User: What surface does this nanobody cover on its target, an MmcQ family protein?

Target: MLTKKELIDYIDETYNLSPEYIFKKFPDYCVFRHQKSKKWFGVLMSVPEEKIYDDASDHRIIDILDLKVDPELGGILRGKEGYFPAYHMNKEHWISVDLRKIEKLDELAGLIDGSFKSTQ

Starting nanobody: QGQLVESGGGLVQPGGSLRLSCADAGDVDEDDVMAWYRQAPGKERELVARITYYGSTYYADFVKGRFTISRDNAKSTLYLQMNSLKPEDTAMYYCARLHDFMGRLYPSYWGQGTRVTVSA

Model: It covers mostly loops, where the target's Phe23, Phe26, Tyr29, Trp40 and Met89 offer nonpolar surface, while its Lys25, Arg33, Lys38, Lys39 and Lys68 carry positive charge. The binder meets them mainly through its CDR1 and CDR3 loops. All structures and outcomes here are computed predictions about the interface, not measurements.

User: Were the binder to carry p.Tyr58Lys, how would it fare against the start?

Model: Binder Tyr58, in CDR2, has no stable contact with the target. The design likely fares far better and becomes the current lead. Lys58 makes no stable contact either, and binder Asp31 loses its contacts with target Lys68 and His93, so the contacts don't explain the gain.

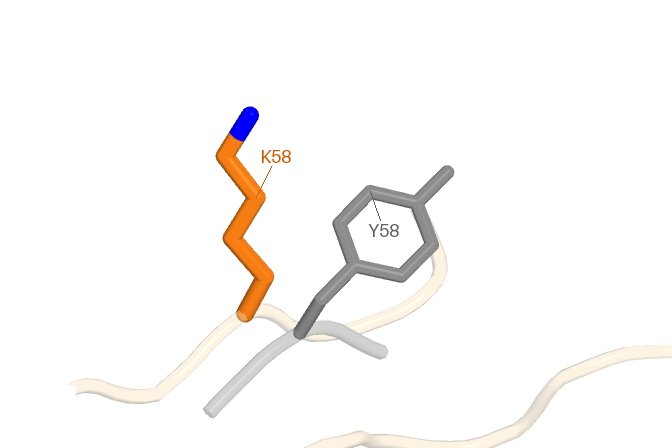
The p.Tyr58Lys site, with the old side chain gray and the new one orange; target residues, blue in close-ups, are too distant to appear. Only one of the repeated predictions is pictured each time, with dashes for its possible hydrogen bonds; only those that persist from model to model count as bonds in the text.

User: What is the expected effect of p.His99Met with p.Arg104Trp?

Model: In CDR3, His99 rests against target Lys39 and Trp40, hydrogen-bonding to the latter's backbone, while Arg104 sits near the like-charged target Lys25. The pair is expected to diminish binding. Met99 keeps only its packing against Trp40, and Trp104 finds no steady partner. The lost hydrogen bond may matter, but either edit could be responsible.

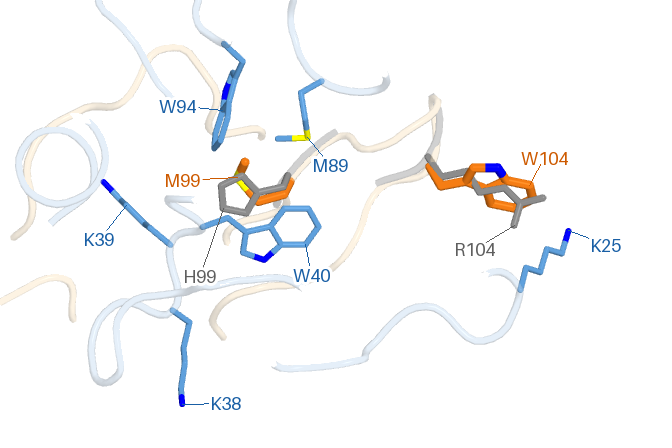
Edits p.His99Met and p.Arg104Trp, with target Lys25, Lys39 and Trp40.

User: Is a design with p.Asp31Tyr and p.Arg97Gln going to bind worse?

Model: Asp31 in CDR1 hydrogen-bonds to target Trp94, and Arg97 in CDR3 bonds to the backbone of target Ser37 and lies against Lys39. Yes, it is predicted to be far worse. No reliable binding arrangement emerges, so new contacts can't be read.

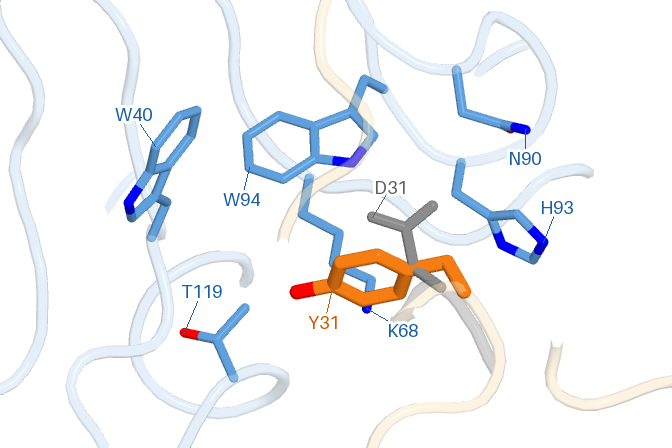
Edit p.Asp31Tyr laid onto the earlier pose, with target Lys68, His93 and Trp94.

User: Does p.Arg104Trp alone reduce affinity?

Model: This replaces the arginine near target Lys25. Yes, predicted affinity seems to decrease. Trp104 has no lasting contact, and binder Phe101 loses touch with target Val43. Trading a repelling charge for a bulky ring apparently offers this lysine nothing useful.

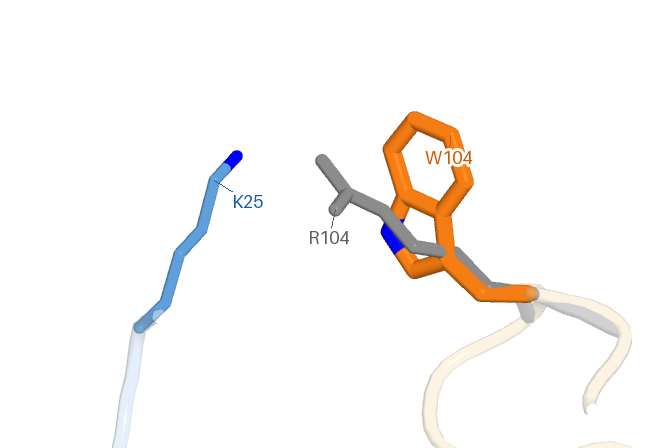
Edit p.Arg104Trp, with target Lys25.

User: How would p.Arg104Glu with p.Ser108Asp fare against the current lead?

Model: Arg104 neighbors target Lys25, and Ser108, also in CDR3, touches target Lys38. The design likely fares better, and both edits join the current lead. Glu104 forms a salt bridge with target Lys25, and Asp108 forms one with target Arg33 while still touching Lys38. Binder Asp31 and Glu30 gain bridges to target Lys68, though hydrogen bonds to the backbones of target Trp40 and His88 disappear. Matching charges plausibly helps, but neither edit can be credited alone.

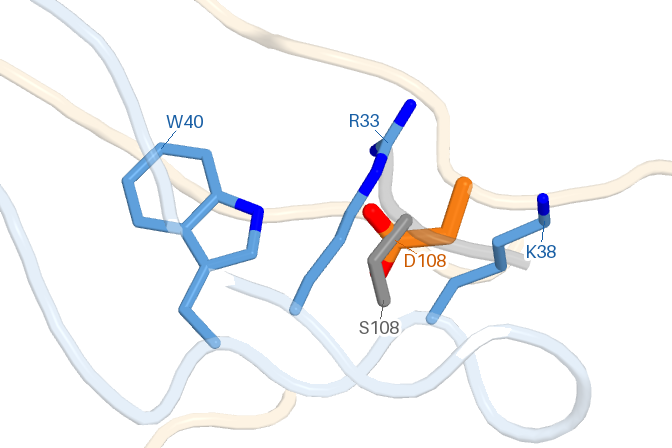
Edit p.Ser108Asp, with target Arg33, Lys38 and Trp40.

User: What should I expect from p.Phe101Gly with p.Met102Thr?

Model: In CDR3, Phe101 nestles among target Phe23, Tyr29, Trp40, Val43, Met45, His88 and Met89, and Met102 lies against target Phe26 and His88. Binding is expected to diminish greatly. The binder can't be placed with confidence, perhaps because smaller residues leave that nonpolar pocket unfilled.

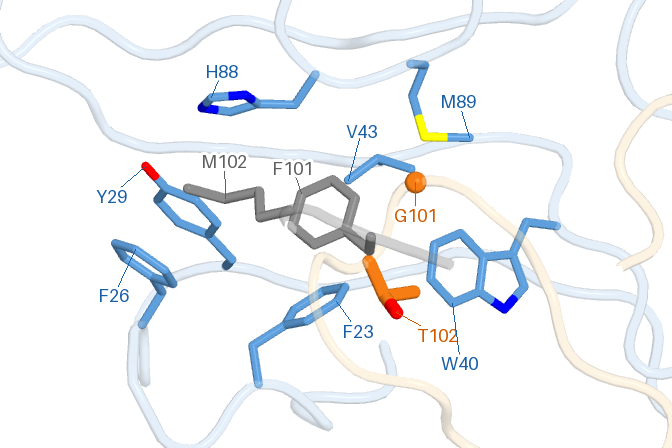
Edits p.Phe101Gly and p.Met102Thr laid onto the earlier pose, with target Phe23, Phe26, Trp40 and His88.

User: Is the p.Met102Arg design going to bind worse?

Model: Met102 contacts target Phe26 and His88. Yes, binding is predicted to be worse. Arg102 keeps both contacts and restores a backbone hydrogen bond with His88, but brings positive charge near target Lys25. That repulsion may outweigh the gain.

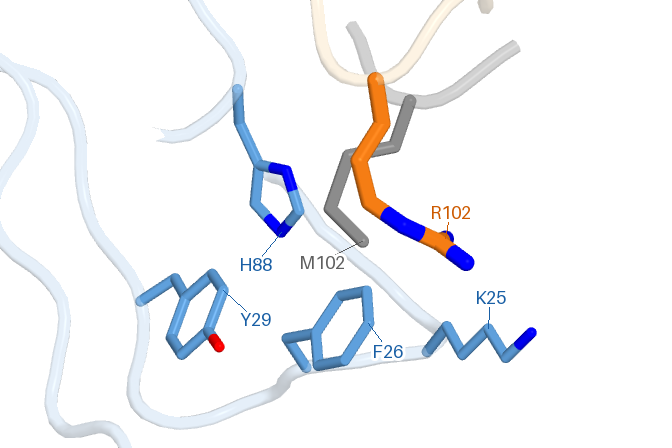
Edit p.Met102Arg, with target Lys25, Phe26 and His88.

User: Do p.Met102Phe and p.Tyr106Phe reduce affinity?

Model: Met102 meets target Phe26 and His88, and Tyr106 in CDR3 leans on target Ile22 and Phe23. Yes, modelled affinity seems to fall sharply, with no dependable pose. A rigid ring may fit poorly at 102, or the tyrosine hydroxyl may matter.

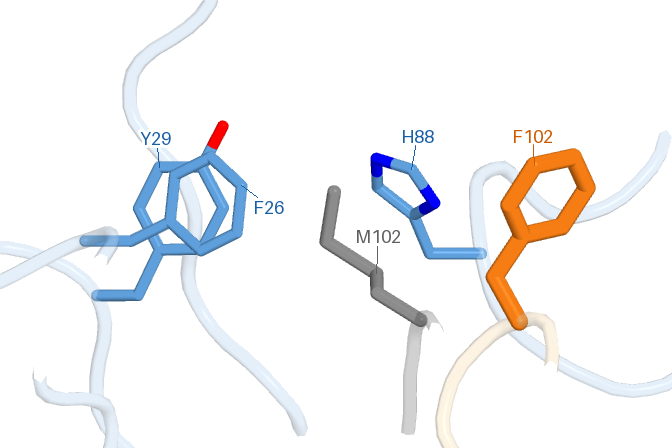
Edit p.Met102Phe, with target Phe26, Tyr29 and His88.

User: Were the binder to carry p.Phe101Ile and p.Met102Ile, how would it fare?

Model: Phe101 occupies the target's aromatic pocket, with Met102 alongside on target Phe26 and His88. It likely fares far worse, and its placement is uncertain. Hydrophobicity alone seems insufficient, since branched isoleucine has neither a flat ring nor methionine's flexible reach.

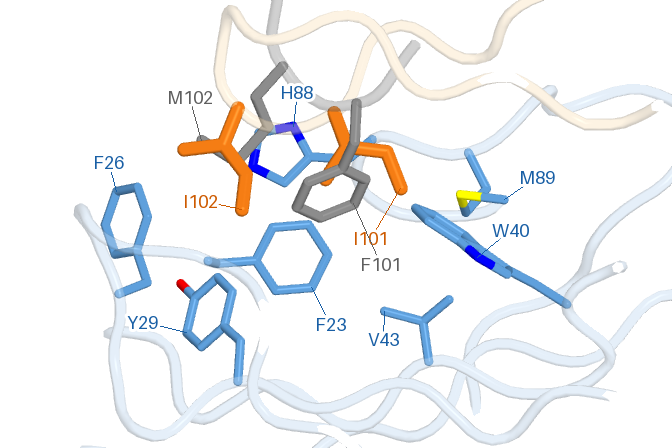
Edits p.Phe101Ile and p.Met102Ile, with target Phe23, Phe26, Trp40 and His88.

User: What is the expected effect of p.Asp29Pro with p.Asp108Gln?

Model: Asp29 in CDR1 bridges to target Lys39 and Lys68, and Asp108 to target Arg33. Binding is expected to weaken greatly. The binder shifts, Pro29 holds no steady contact, and Gln108 only grazes target Ser37, Lys38 and Lys39. Losing acids against a basic surface is a likely cause, though proline may also distort the loop.

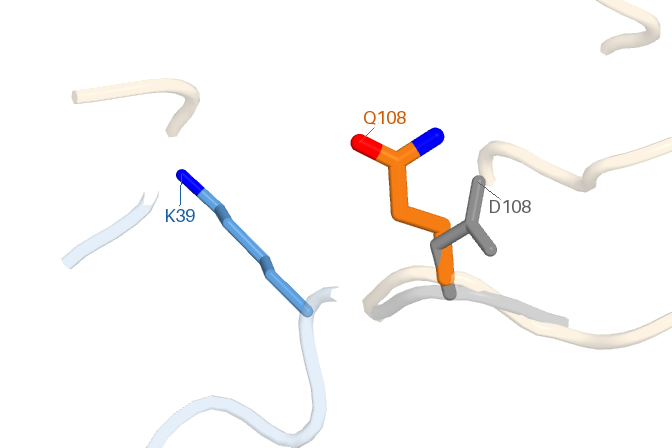
Edit p.Asp108Gln, with the old binder laid onto the new pose and target Lys39 shown.

User: Is the p.Asp100Glu design going to bind worse?

Model: Asp100 in CDR3 has no persistent target contact. No, it is predicted to bind better, and the edit joins the current lead. Glu100 has no such contact either, so the interface offers no clear explanation.

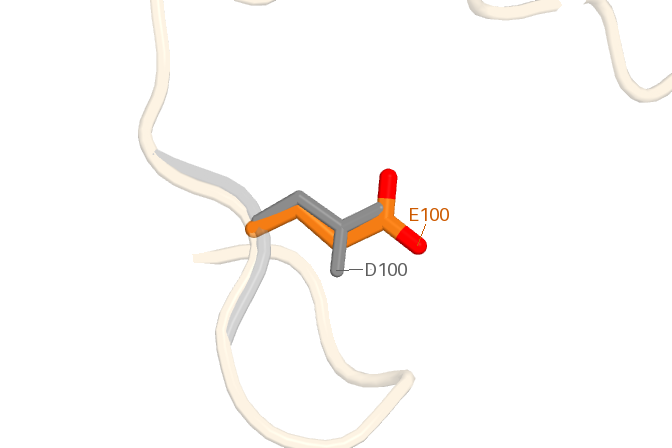
Edit p.Asp100Glu, with no target residue near enough to draw.

User: Do p.Glu30Ser and p.His99Phe reduce affinity?

Model: Glu30 in CDR1 bridges to target Lys68 and hydrogen-bonds to His93. Binder His99 touches target Lys39 and hydrogen-bonds to Trp40. Yes, computed affinity seems to drop steeply. Ser30 only brushes His93, while Phe99 keeps the packing without the hydrogen bond. Either polar loss could contribute.

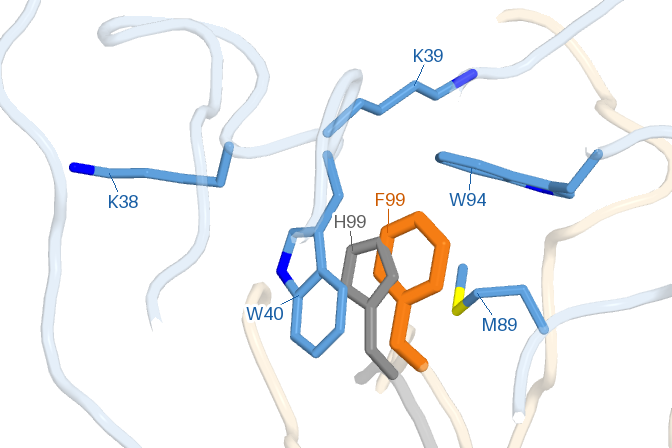
Edit p.His99Phe, with target Lys39, Trp40 and Met89.

User: How would p.His99Gln alone fare against the current lead?

Model: His99 sits against target Lys39 and Trp40, bonding to the latter. The design likely fares far worse. Gln99 touches target Trp40 and Met89 without that bond, and the bridges from binder Glu30 to target Lys68 and binder Asp108 to target Arg33 vanish. Histidine's combination of ring shape and hydrogen bonding may help seat the wider interface.

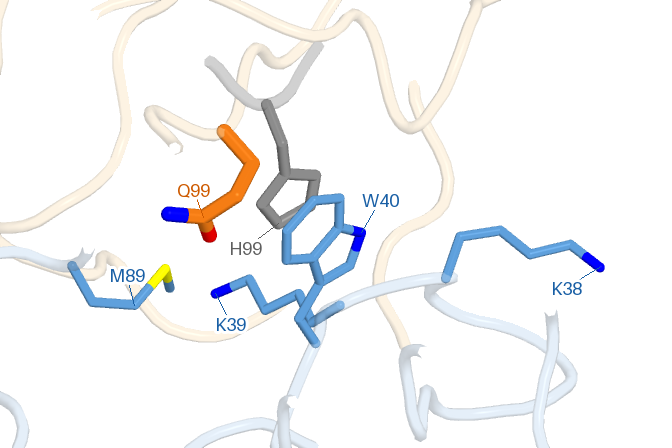
Edit p.His99Gln, with target Lys39, Trp40 and Met89.

User: What effect is expected from p.Met102Arg on this current lead?

Model: Met102 still rests on target Phe26 and His88. The edit is expected to diminish binding. Arg102 retains those contacts but again approaches target Lys25, suggesting repulsion, and binder Asp32 loses a salt bridge to target Lys39.

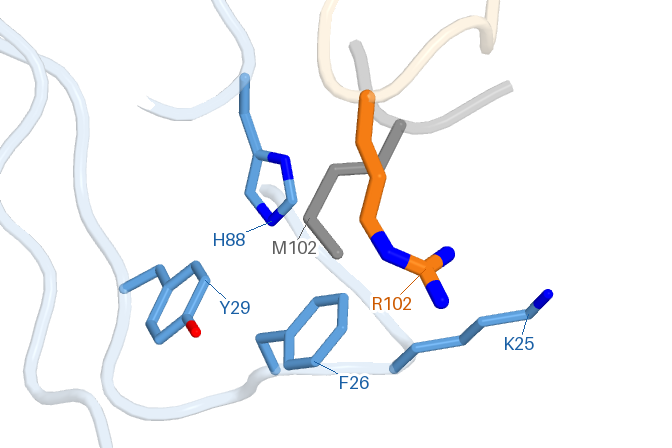
Edit p.Met102Arg, with target Lys25, Phe26, Tyr29 and His88.

User: Is a design with p.His99Gln and p.Asp108Ser going to bind worse?

Model: His99 hydrogen-bonds to target Trp40, and Asp108 pairs with target Arg33. Yes, predicted binding is far worse. Gln99 lacks the bond, Ser108 only skims the target, and binder Glu30 loses hold of target Lys68 and His93. Since p.His99Gln alone is very costly, the serine's share is unclear.

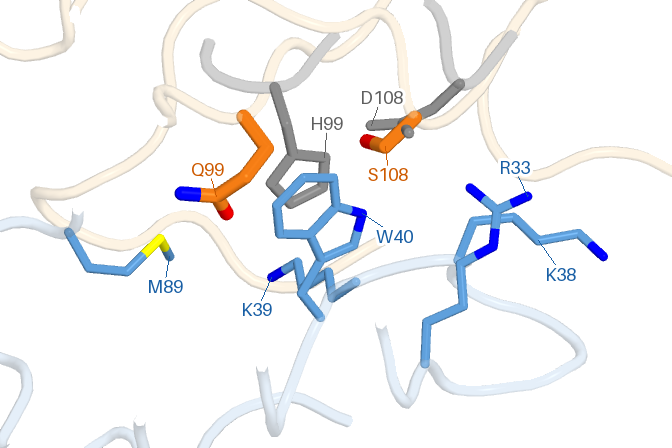
Edits p.His99Gln and p.Asp108Ser, with target Arg33, Lys38 and Trp40.

User: Do p.Tyr106Val and p.Asp108Ser reduce affinity?

Model: Tyr106 covers target Ile22, Phe23 and Trp40, while Asp108 bridges to target Arg33. Yes, predicted affinity seems to decrease greatly. Val106 makes no stable contact, and Ser108 has a backbone hydrogen bond with Arg33 and touches Trp40. The binder shifts, bringing its Gln3 against target Lys36 and Lys38. The ring and the salt bridge may together help hold the earlier orientation.

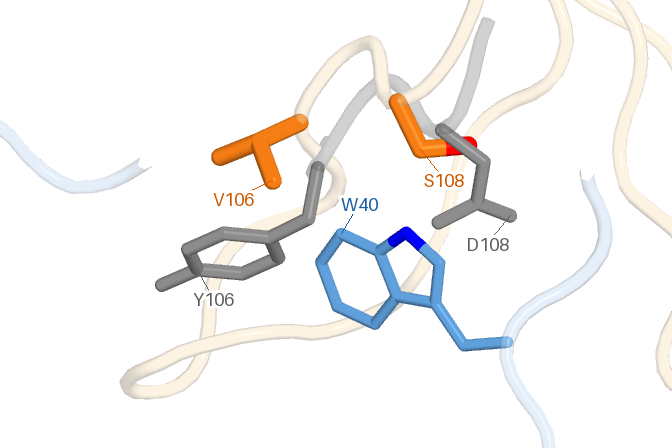
Edits p.Tyr106Val and p.Asp108Ser, with the old binder laid onto the new pose and target Trp40 shown.

User: How would the binder fare with p.Asp31Lys and p.Tyr106Met?

Model: Asp31 engages target Lys68 and Trp94, and Tyr106 lies on target Ile22, Phe23 and Trp40. It likely fares far worse, and no trustworthy pose emerges. Reversing the charge beside Lys68 and removing the ring are both plausible causes.

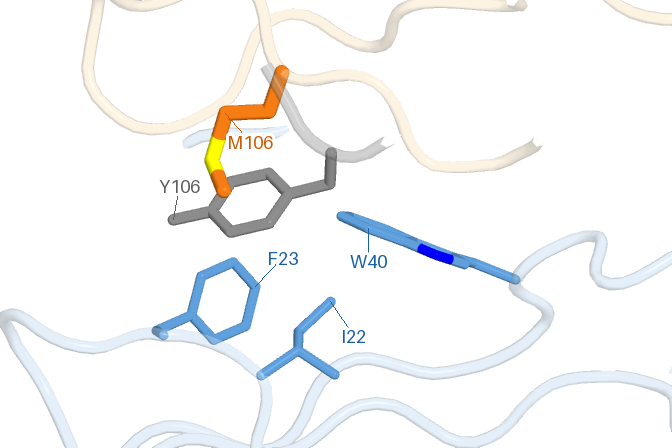
Edit p.Tyr106Met, with target Ile22, Phe23 and Trp40.

User: What is the expected effect of p.Thr52Ser with p.Met102Arg?

Model: Thr52 in CDR2 has no steady partner, while Met102 touches target Phe26 and His88. Binding is expected to diminish. Ser52 also lacks a partner, and Arg102 again nears target Lys25. The arginine probably accounts for this, as it gives a similar outcome alone.

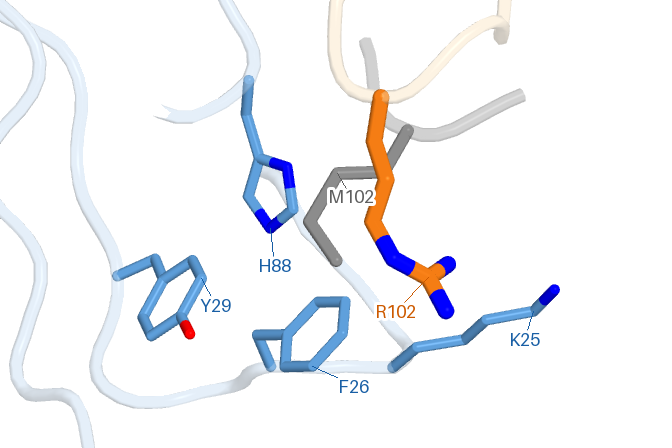
Edit p.Met102Arg, with target Lys25, Phe26 and His88.

User: Which design is best overall, and what does this target want?

Model: The best carries p.Tyr58Lys, p.Asp100Glu, p.Arg104Glu and p.Ser108Asp. It is predicted to bind far better than the start, with a confidently modelled interface.

Final nanobody: QGQLVESGGGLVQPGGSLRLSCADAGDVDEDDVMAWYRQAPGKERELVARITYYGSTKYADFVKGRFTISRDNAKSTLYLQMNSLKPEDTAMYYCARLHEFMGELYPDYWGQGTRVTVSA

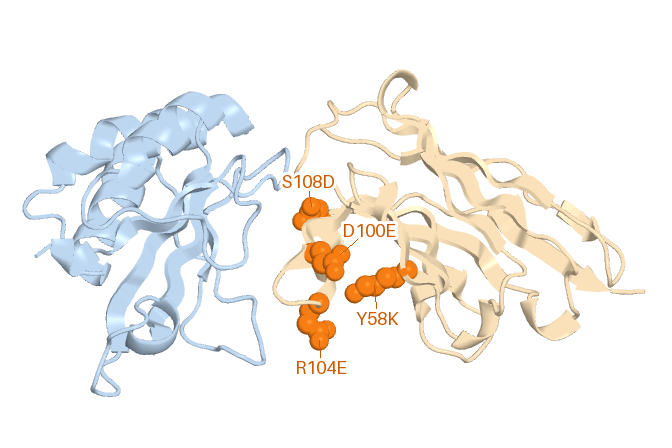
The whole final complex, with the target pale blue, the binder pale orange and side chains that differ from the start as orange spheres.

The predictions favor a closely fitted CDR3 surrounded by acids. At the center, they favor the binder's Phe101 ring in the nonpolar pocket, flexible, uncharged Met102 on target Phe26 and His88, aromatic Tyr106 over target Ile22 and Phe23, and His99 hydrogen-bonded to target Trp40. Only positions 99 and 102 among these have support from single edits.

Around that center, they favor acids at binder positions 29 to 32 facing target Lys39 and Lys68, at 104 facing target Lys25, and at 108 facing target Arg33. Binder Lys58 and Glu100 are also favored, for reasons the contacts don't reveal. The predictions argue against arginine at 102, tryptophan at 104, replacing His99, and combinations that strip away the central rings or the surrounding acids.